# Shaping a nanobody's loops against a thioesterase

A protein surface that mixes oily side chains with polar and charged ones poses a problem for any binder. Covering the oily patches is favorable, but burying a polar group costs energy unless it finds a partner. The site studied here, on a thioesterase from Acidimicrobiales, is such a mixture, spread over strands, helices and a loop. The binder is a nanobody (VHH) of 120 residues.

Target sequence: MVCFDDAIESWMDFIGLGRPHREVHAVTTFSAQNHVTYVREVQEGANLKVTTQLLGFDWKRVHAIQVMWNVDENFIAATCEVMSLHVSEETRRVSEMDESAYSRLTEIWASHKELEVPDQVGQTMSVPGWPPSSP

Starting nanobody: QVQLQESGGGLVQPGGSLRLSCAASGSISGYHIVGWYRQAPGKQREQVATIYVGGGPNYADSVKGRFTISRDNAKNTVYLQMNSLKPEDTAVYYCNAVKYGADFRQTDSWGQGTQVTVSS

Co-folded model of the target and the binder:
Amino acid sequence: MVCFDDAIESWMDFIGLGRPHREVHAVTTFSAQNHVTYVREVQEGANLKVTTQLLGFDWKRVHAIQVMWNVDENFIAATCEVMSLHVSEETRRVSEMDESAYSRLTEIWASHKELEVPDQVGQTMSVPGWPPSSP
Amino acid sequence: QVQLQESGGGLVQPGGSLRLSCAASGSISGYHIVGWYRQAPGKQREQVATIYVGGGPNYADSVKGRFTISRDNAKNTVYLQMNSLKPEDTAVYYCNAVKYGADFRQTDSWGQGTQVTVSS
Repeated sequence: MVCFDDAIESWMDFIGLGRPHREVHAVTTFSAQNHVTYVREVQEGANLKVTTQLLGFDWKRVHAIQVMWNVDENFIAATCEVMSLHVSEETRRVSEMDESAYSRLTEIWASHKELEVPDQVGQTMSVPGWPPSSP
Repeated sequence: QVQLQESGGGLVQPGGSLRLSCAASGSISGYHIVGWYRQAPGKQREQVATIYVGGGPNYADSVKGRFTISRDNAKNTVYLQMNSLKPEDTAVYYCNAVKYGADFRQTDSWGQGTQVTVSS
């Protein structure tokens, strides 16, 4: 989904792990896990915004949930729970982010820790009642 | 579902300021949207300012630069600072909180409203 791709890049820019930083420091970030839920179809031309709530972080990873809103009608169009890993391109292994990115995440956490974790976080996929009971 | 109570409305001259408060009966930290709406006589209720969880404030074009929304989760209170008030800001102002469950069903809470009148 193009809107979530743009939103994750904006989120990375905001925390100091955007493309300019990644190119200078020979690092990359990638989504190790994504859970996307498409909730409601939106009309062409709808005003959409994506919000990001920080759920947790350490020196190597960032856990967040993004929510796509139709702001004209105030409904959730989609959600994306994401686990992002910080990776060194030099070693091709998970690596620690720098102090500036970690400090910015700490600042964001100071405000986001007051928020409850949304019910949409941690959802699993299943078929209700599966597996069928054996006779 | 929280109960919401607005305060801070009143009569003010053009160019003046008011600060609206919305006290919640319980935690608002789990609500996806908190904010202020207004309704003038004979008009539809319109969004004034909202805070989406995990995001910054969103403002109606008519109030940008003059109004500031904020929230204090420790006090379960939402504020609307209204500066440079104009006669067209005259309305009943309503506090609103919206929560979505895991099934995406919406639960709304609305306050009773507080009157703001801007006149000479």

All structures and binding effects here are computed, so however plausible, they remain unmeasured predictions. Residues are numbered sequentially along each chain, without an antibody numbering scheme.

At the start, the nanobody's CDR2 loop rests Tyr52 on target Thr51 and Val53 on target Leu115, while Gly54 makes a backbone hydrogen bond with target Thr52. In CDR3, Tyr100 lies against target Trp69, and Phe104 against target Ile76, Thr79 and Gln120. Each round mutates the best design so far, called the reference, and is compared with it. Mutations are always in the nanobody.

## Round 1: A102P

Ala102 in CDR3 only grazes the target's loop at Asp119 and Gln120. With proline there, predicted affinity falls sharply, and the mutation is dropped. The variant has no reliable bound position. Proline restricts the backbone and removes its NH group, and either could disturb this part of CDR3.

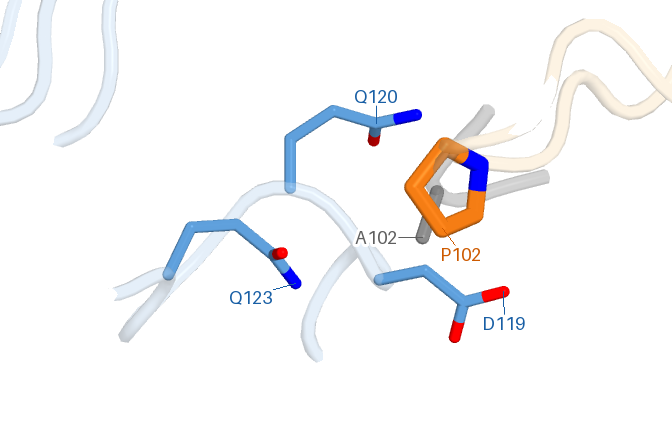
A102P overlaid on the earlier pose near target Asp119 and Gln120, with the old side chain gray, the new one orange and target residues blue. Only one of the repeated predictions is pictured each time, with dashes for its possible hydrogen bonds; the description keeps to bonds found in a majority of the models.

## Round 2: H32S

His32 in CDR1 has no persistent contact with the target. Serine reduces predicted binding and is not kept. The complex becomes uncertain, which the contacts do not explain; the histidine may help shape the neighboring loops.

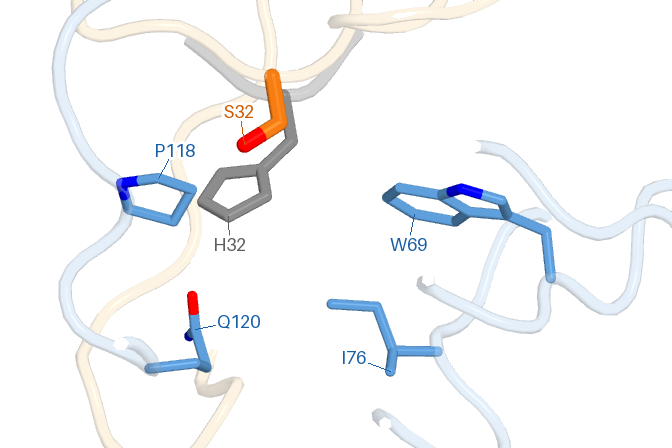
H32S overlaid on the earlier pose, with target Trp69, Ile76 and Pro118.

## Round 3: Y52S and V53T

These mutations replace the CDR2 residues that lean on target Thr51 and Leu115. Together they are predicted to destabilize the complex severely, so the reference stands. No dependable pose emerges. Serine gives up an aromatic ring and threonine swaps a methyl for a hydroxyl, so both may weaken nonpolar packing.

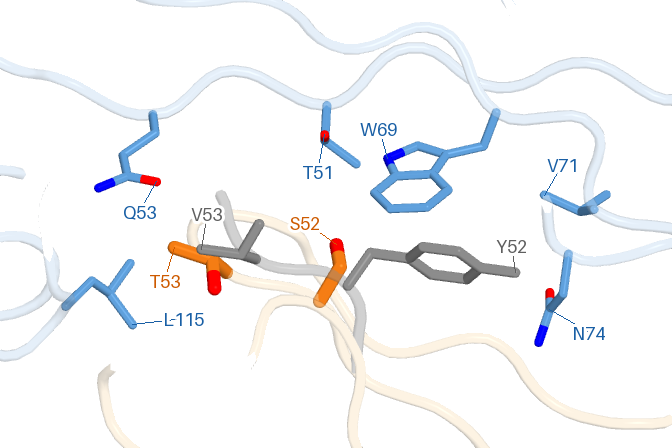
Y52S and V53T overlaid on the earlier pose, near target Thr51 and Leu115.

## Round 4: H32L, Y52I, V53D and N58Y

His32 makes no lasting contact, Tyr52 and Val53 meet target Thr51 and Leu115, and CDR2's Asn58 brushes target Lys49. Predicted binding is greatly reduced, and the set is discarded. The nanobody cannot be placed with confidence. An aspartate beside a leucine is a plausible liability, but no single mutation can be blamed.

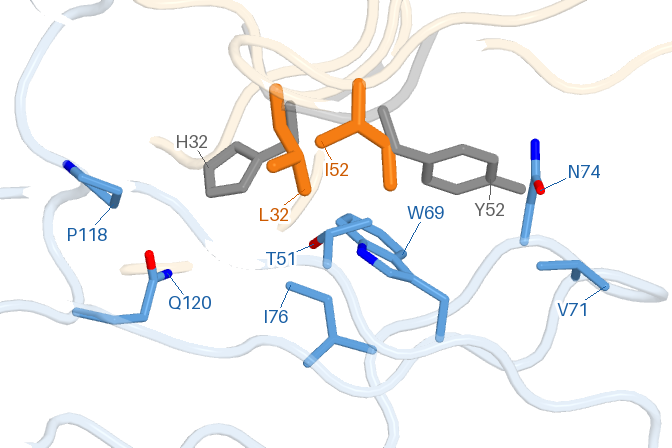
Y52I and H32L overlaid on the earlier pose, with target Thr51, Trp69 and Ile76.

## Round 5: V53I

Isoleucine adds one carbon to Val53, which sits against target Leu115. Predicted affinity decreases, and valine stays. Even this conservative change leaves the pose in doubt, suggesting that fit matters here as well as hydrophobicity.

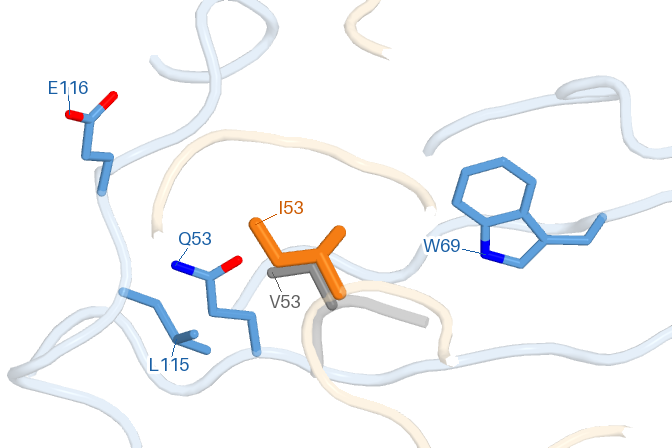
V53I with target Gln53, Leu115 and Glu116.

## Round 6: Y52M

Tyr52, the partner of target Thr51, becomes methionine. The result is a steep fall in predicted affinity, and the reference is retained. No convincing complex forms in the model. Methionine is hydrophobic but flexible, and probably cannot reproduce the broad, rigid face of a ring.

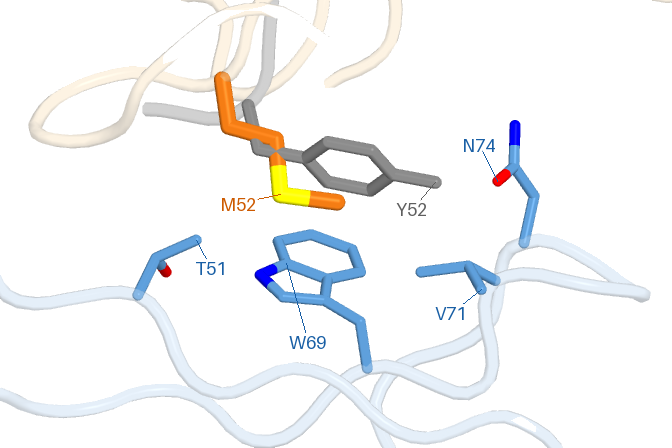
Y52M overlaid on the earlier pose, near target Thr51 and Trp69.

## Round 7: Y52N

The same tyrosine on target Thr51 now becomes asparagine. Predicted binding is much reduced, and this variant is set aside too, with its pose unresolved. Since neither a flexible nonpolar chain nor a small amide substitutes, tyrosine's size and shape seem important.

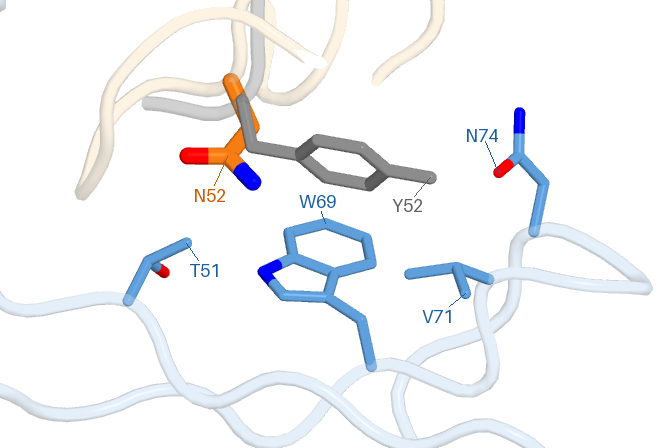
Y52N overlaid on the earlier pose, with target Thr51, Trp69 and Val71.

## Round 8: V53N and A102Y

Val53 contacts target Leu115, while Ala102 lies at the edge of target Asp119 and Gln120. Predicted affinity drops far below that of the reference, and neither mutation is kept. The binding position is again unclear. Polarity at 53 or bulk at 102 could be responsible.

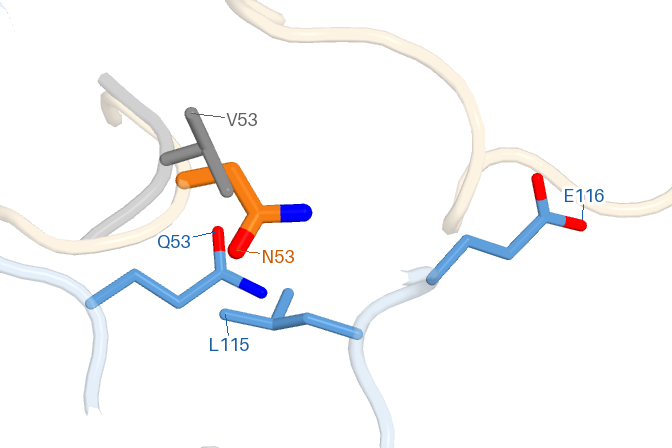
V53N overlaid on the earlier pose, beside target Gln53, Leu115 and Glu116.

## Round 9: G54L

Gly54 hydrogen bonds to target Thr52, backbone to backbone. Leucine is predicted to destabilize the complex and is rejected. The variant lacks a trustworthy pose. Glycine allows close approach and unusual backbone angles, and a side chain may interfere with either.

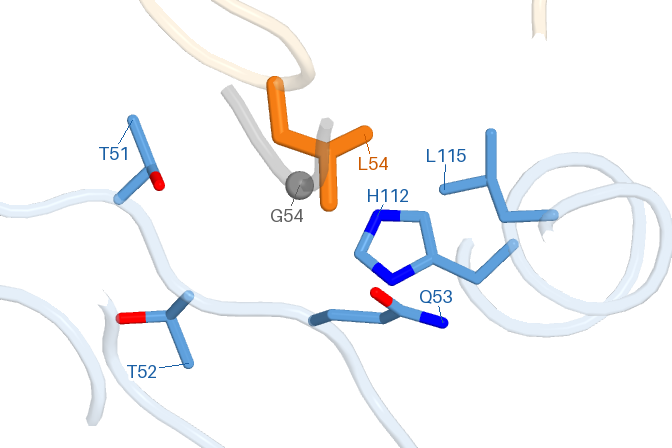
G54L among target Thr51, Thr52, His112 and Leu115.

## Round 10: S29V, Y52K, G101A and F104H

Ser29 in CDR1 skims target Glu114 and Leu115, and Gly101 in CDR3 has no steady partner. Tyr52 covers target Thr51, and Phe104 covers target Ile76, Thr79 and Gln120. Predicted affinity decreases greatly, leaving the starting design as the reference. No clear pose is found. Making two packing residues more polar is a likely cause, though the effects cannot be separated.

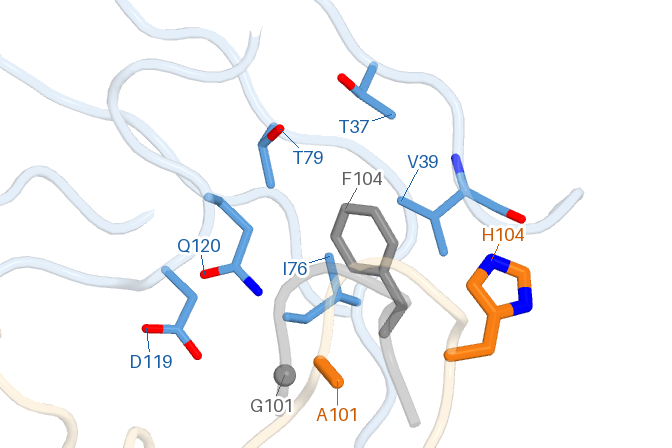
F104H and G101A overlaid on the earlier pose, with target Ile76, Thr79 and Gln120.

## Round 11: Y100A

Tyr100 in CDR3 rests against Trp69 on a target strand, and alanine removes its ring. Predicted binding is greatly improved, and this variant becomes the reference.

Ala100 still touches Trp69, and the nanobody's Val98 and Gln106 now join it there. Gln106 also hydrogen bonds to the backbone of target Asn74. Meanwhile, Val53 loses its packing on target Leu115, and Gly54 its bond to target Thr52. The interface has rearranged, which suggests that tyrosine held CDR3 in a less favorable fit. A residue in contact is not necessarily the best residue for its place.

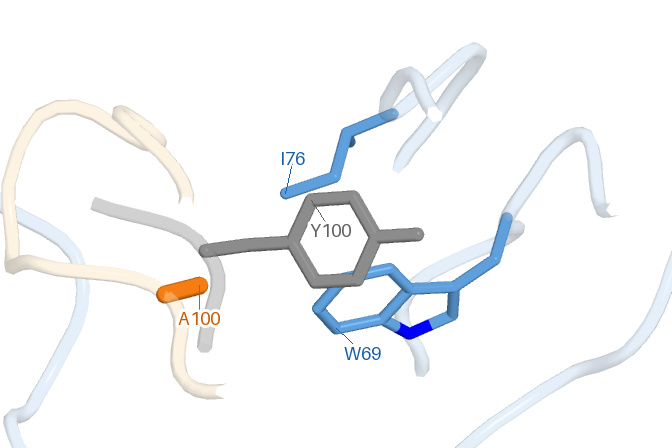
Y100A near target Trp69 and Ile76, with the old binder overlaid on the new pose.

## Round 12: G55T, G56M, A100W and F104W

In the reference, Gly55 and Gly56 of CDR2 just reach Phe14 on a target helix. Ala100 touches target Trp69, and Phe104 lies against target Val39, Ile76, Thr79, Pro118 and Gln120. Predicted affinity rises, and all four mutations are carried forward.

Trp100 spreads across target Thr51, Val67, Trp69 and Ile76, so this position can hold a large ring after all. Trp104 meets target Ile65, Val67, Thr79 and Pro118, and both packs against and hydrogen bonds to Gln120. Met56 settles on target Phe14, while Thr55 only grazes Phe14 and Val50. The nanobody's Ile33 gains contact with target Thr51, and its His32 leaves target Trp69. Fuller coverage of nonpolar surface probably explains the gain, but the credit belongs to the set.

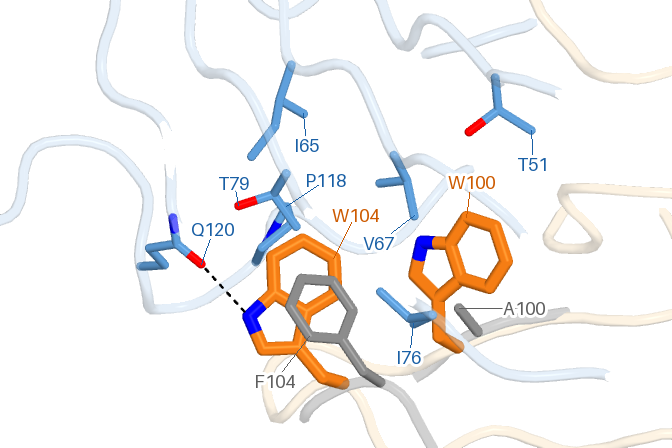
F104W and A100W with target Thr51, Val67, Ile76, Thr79, Pro118 and Gln120.

## Round 13: Y31N, G54S, M56F and G101L

Met56 packs against target Phe14. The other contacts are light: CDR1's Tyr31 with target Leu115, Gly101 with target Glu116, and Gly54 with target Trp11, Phe14, Thr52 and His112. The set is predicted to destabilize the complex strongly and is abandoned. Its pose is unreliable. Replacing two glycines may crowd the interface or strain the loops, although the other mutations could contribute.

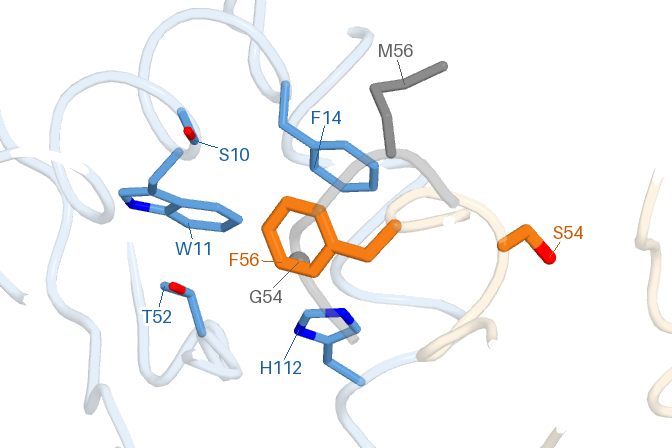
M56F and G54S overlaid on the earlier pose, near target Trp11, Phe14 and Thr52.

## Round 14: Y52G and N58R

Tyr52 now lies against both Lys49 and Thr51 of the target, and Asn58 is just within reach of Lys49. Predicted affinity falls a long way, so the reference holds. The model offers no firm placement. Glycine removes the packing side chain entirely, and arginine may be repelled by the lysine.

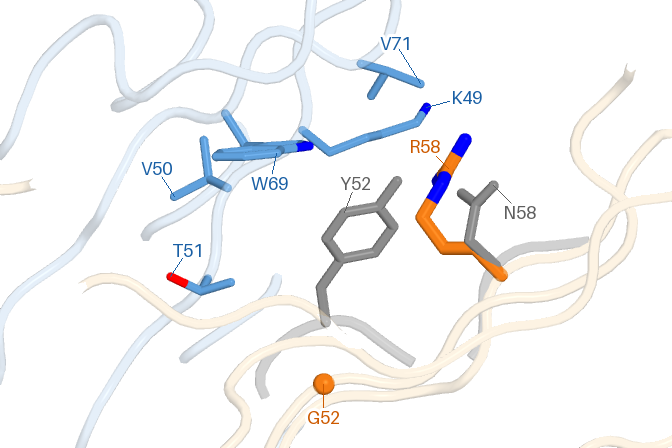
Y52G and N58R overlaid on the earlier pose, beside target Lys49 and Thr51.

## Round 15: A102L

In the reference, the backbone of Ala102 hydrogen bonds to target Glu116 and to the backbone of target Asp119. With leucine, predicted binding is sharply reduced, and alanine is retained. The bound arrangement becomes uncertain. Leucine can make the same backbone bonds in principle, so its bulk probably prevents the close approach they require.

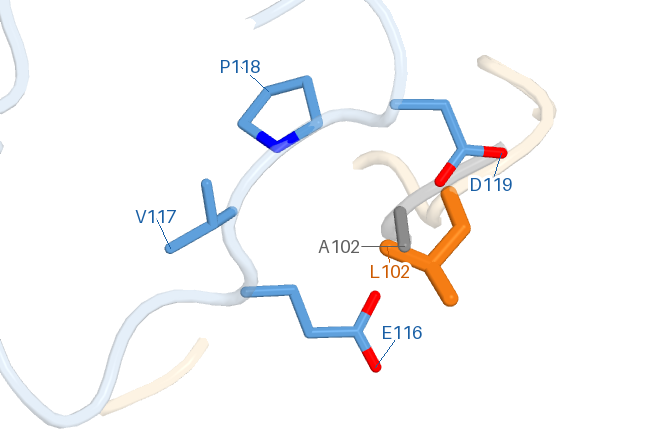
A102L beside the target segment from Glu116 to Asp119.

## Round 16: Y52F, G54S, N58T and V98T

Tyr52 rests on target Lys49 and Thr51, and Val98 on target Trp69. Asn58 lightly touches target Lys49, and Gly54 sits near target Trp11, Phe14, Thr52 and His112. A large decrease in predicted affinity follows, and nothing is carried forward. There is no secure pose to inspect. Phenylalanine keeps the ring at 52, but with three accompanying mutations, this does not show that tyrosine's hydroxyl is needed.

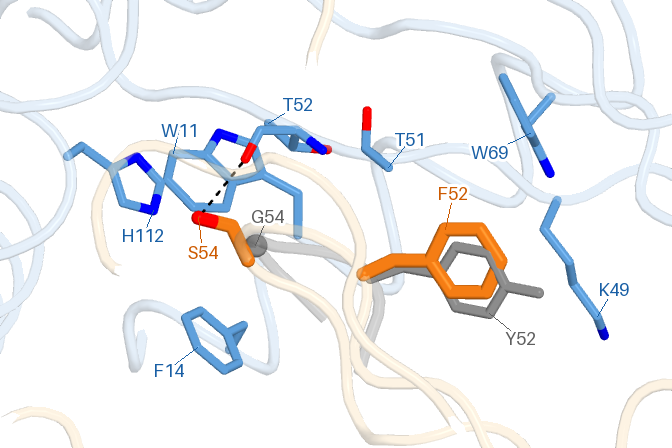
G54S and Y52F with target Phe14, Lys49, Thr51 and Thr52.

## Round 17: I33L and G54S

Ile33 in CDR1 contacts target Thr51 and Trp69, while Gly54 makes its glancing contacts around target Thr52. Predicted binding is far weaker, and the pair is rejected. The pose is again poorly defined. Every variant lacking Gly54 has fared worse, which casts suspicion on serine, though leucine's different branching may also matter.

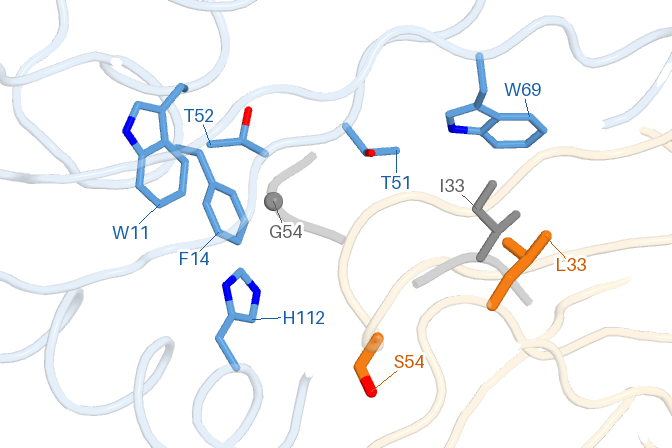
I33L and G54S with target Phe14, Thr51, Thr52 and Trp69.

## Round 18: N58D and Q106I

Asn58 is in marginal contact with target Lys49. Gln106 lies on target Trp69 and hydrogen bonds to the backbone of target Asn74. Predicted affinity increases, and the double mutant becomes the reference.

Asp58 forms a salt bridge with Lys49. Ile106 cannot make glutamine's side-chain hydrogen bond, but packs against both Trp69 and Ile76. The nanobody's Ala102 also gains contact with target Pro118, while Trp104 loses target Ile65. Charge pairing and extra nonpolar contact are both plausible benefits, and neither is tested alone.

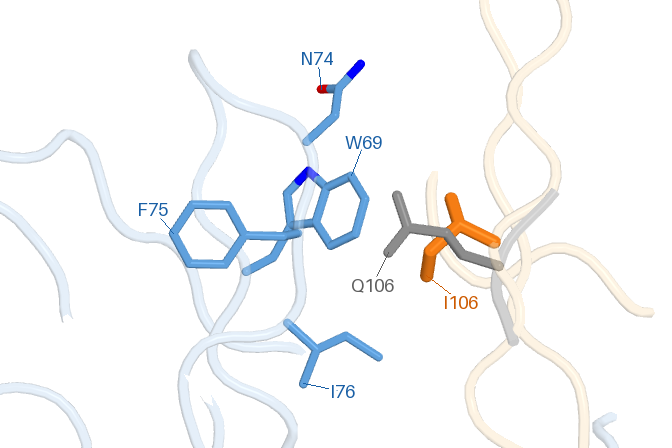
Q106I with target Trp69, Asn74 and Ile76.

## The resulting design

The round 18 variant is the best overall, with a confidently modelled interface and predicted binding greatly improved over the start. It carries G55T, G56M, N58D, Y100W, F104W and Q106I.

Final nanobody: QVQLQESGGGLVQPGGSLRLSCAASGSISGYHIVGWYRQAPGKQREQVATIYVGTMPDYADSVKGRFTISRDNAKNTVYLQMNSLKPEDTAVYYCNAVKWGADWRITDSWGQGTQVTVSS

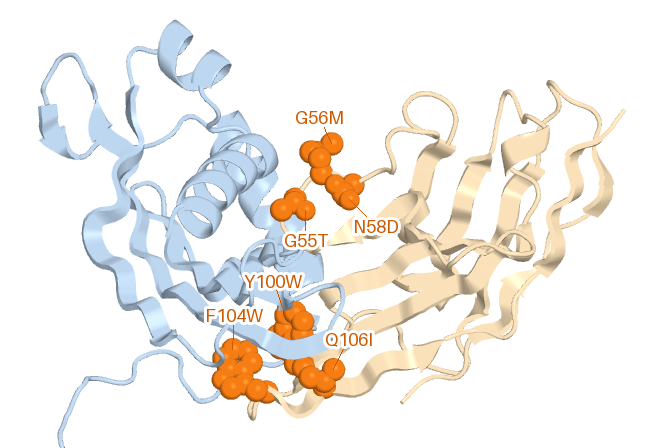
The whole final complex, with the target pale blue, the nanobody pale orange and side chains that differ from the start as orange spheres.

## What this target wants from a binder

The predictions favor broad hydrophobic coverage of the target's strands around Val67, Trp69 and Ile76. The nanobody's Trp100 is central, with Ile33, Val98 and Ile106 also gathered on target Trp69. Trp104 links this patch to target Thr79, Pro118 and Gln120, and Met56 covers target Phe14.

In CDR2, they favor Tyr52 against target Lys49 and Thr51, and an acidic residue at 58 to pair with the lysine. Val53 ends up packed on target Thr51 and backbone-bonded to target Thr52. In CDR3, a small Ala102 lets the backbone bond to target Glu116 and Asp119, while Asp108 hydrogen bonds to target Asn74.

The predictions argue against proline or bulk at 102, a side chain at 54, and the replacements tried for His32, Tyr52 and Val53. Tyrosine at 100 and a positive charge at 58 also look unfavorable, although the latter is tested only in combination. Overall, they favor large nonpolar side chains over the exposed hydrophobic patch, and small residues where the two backbones come close.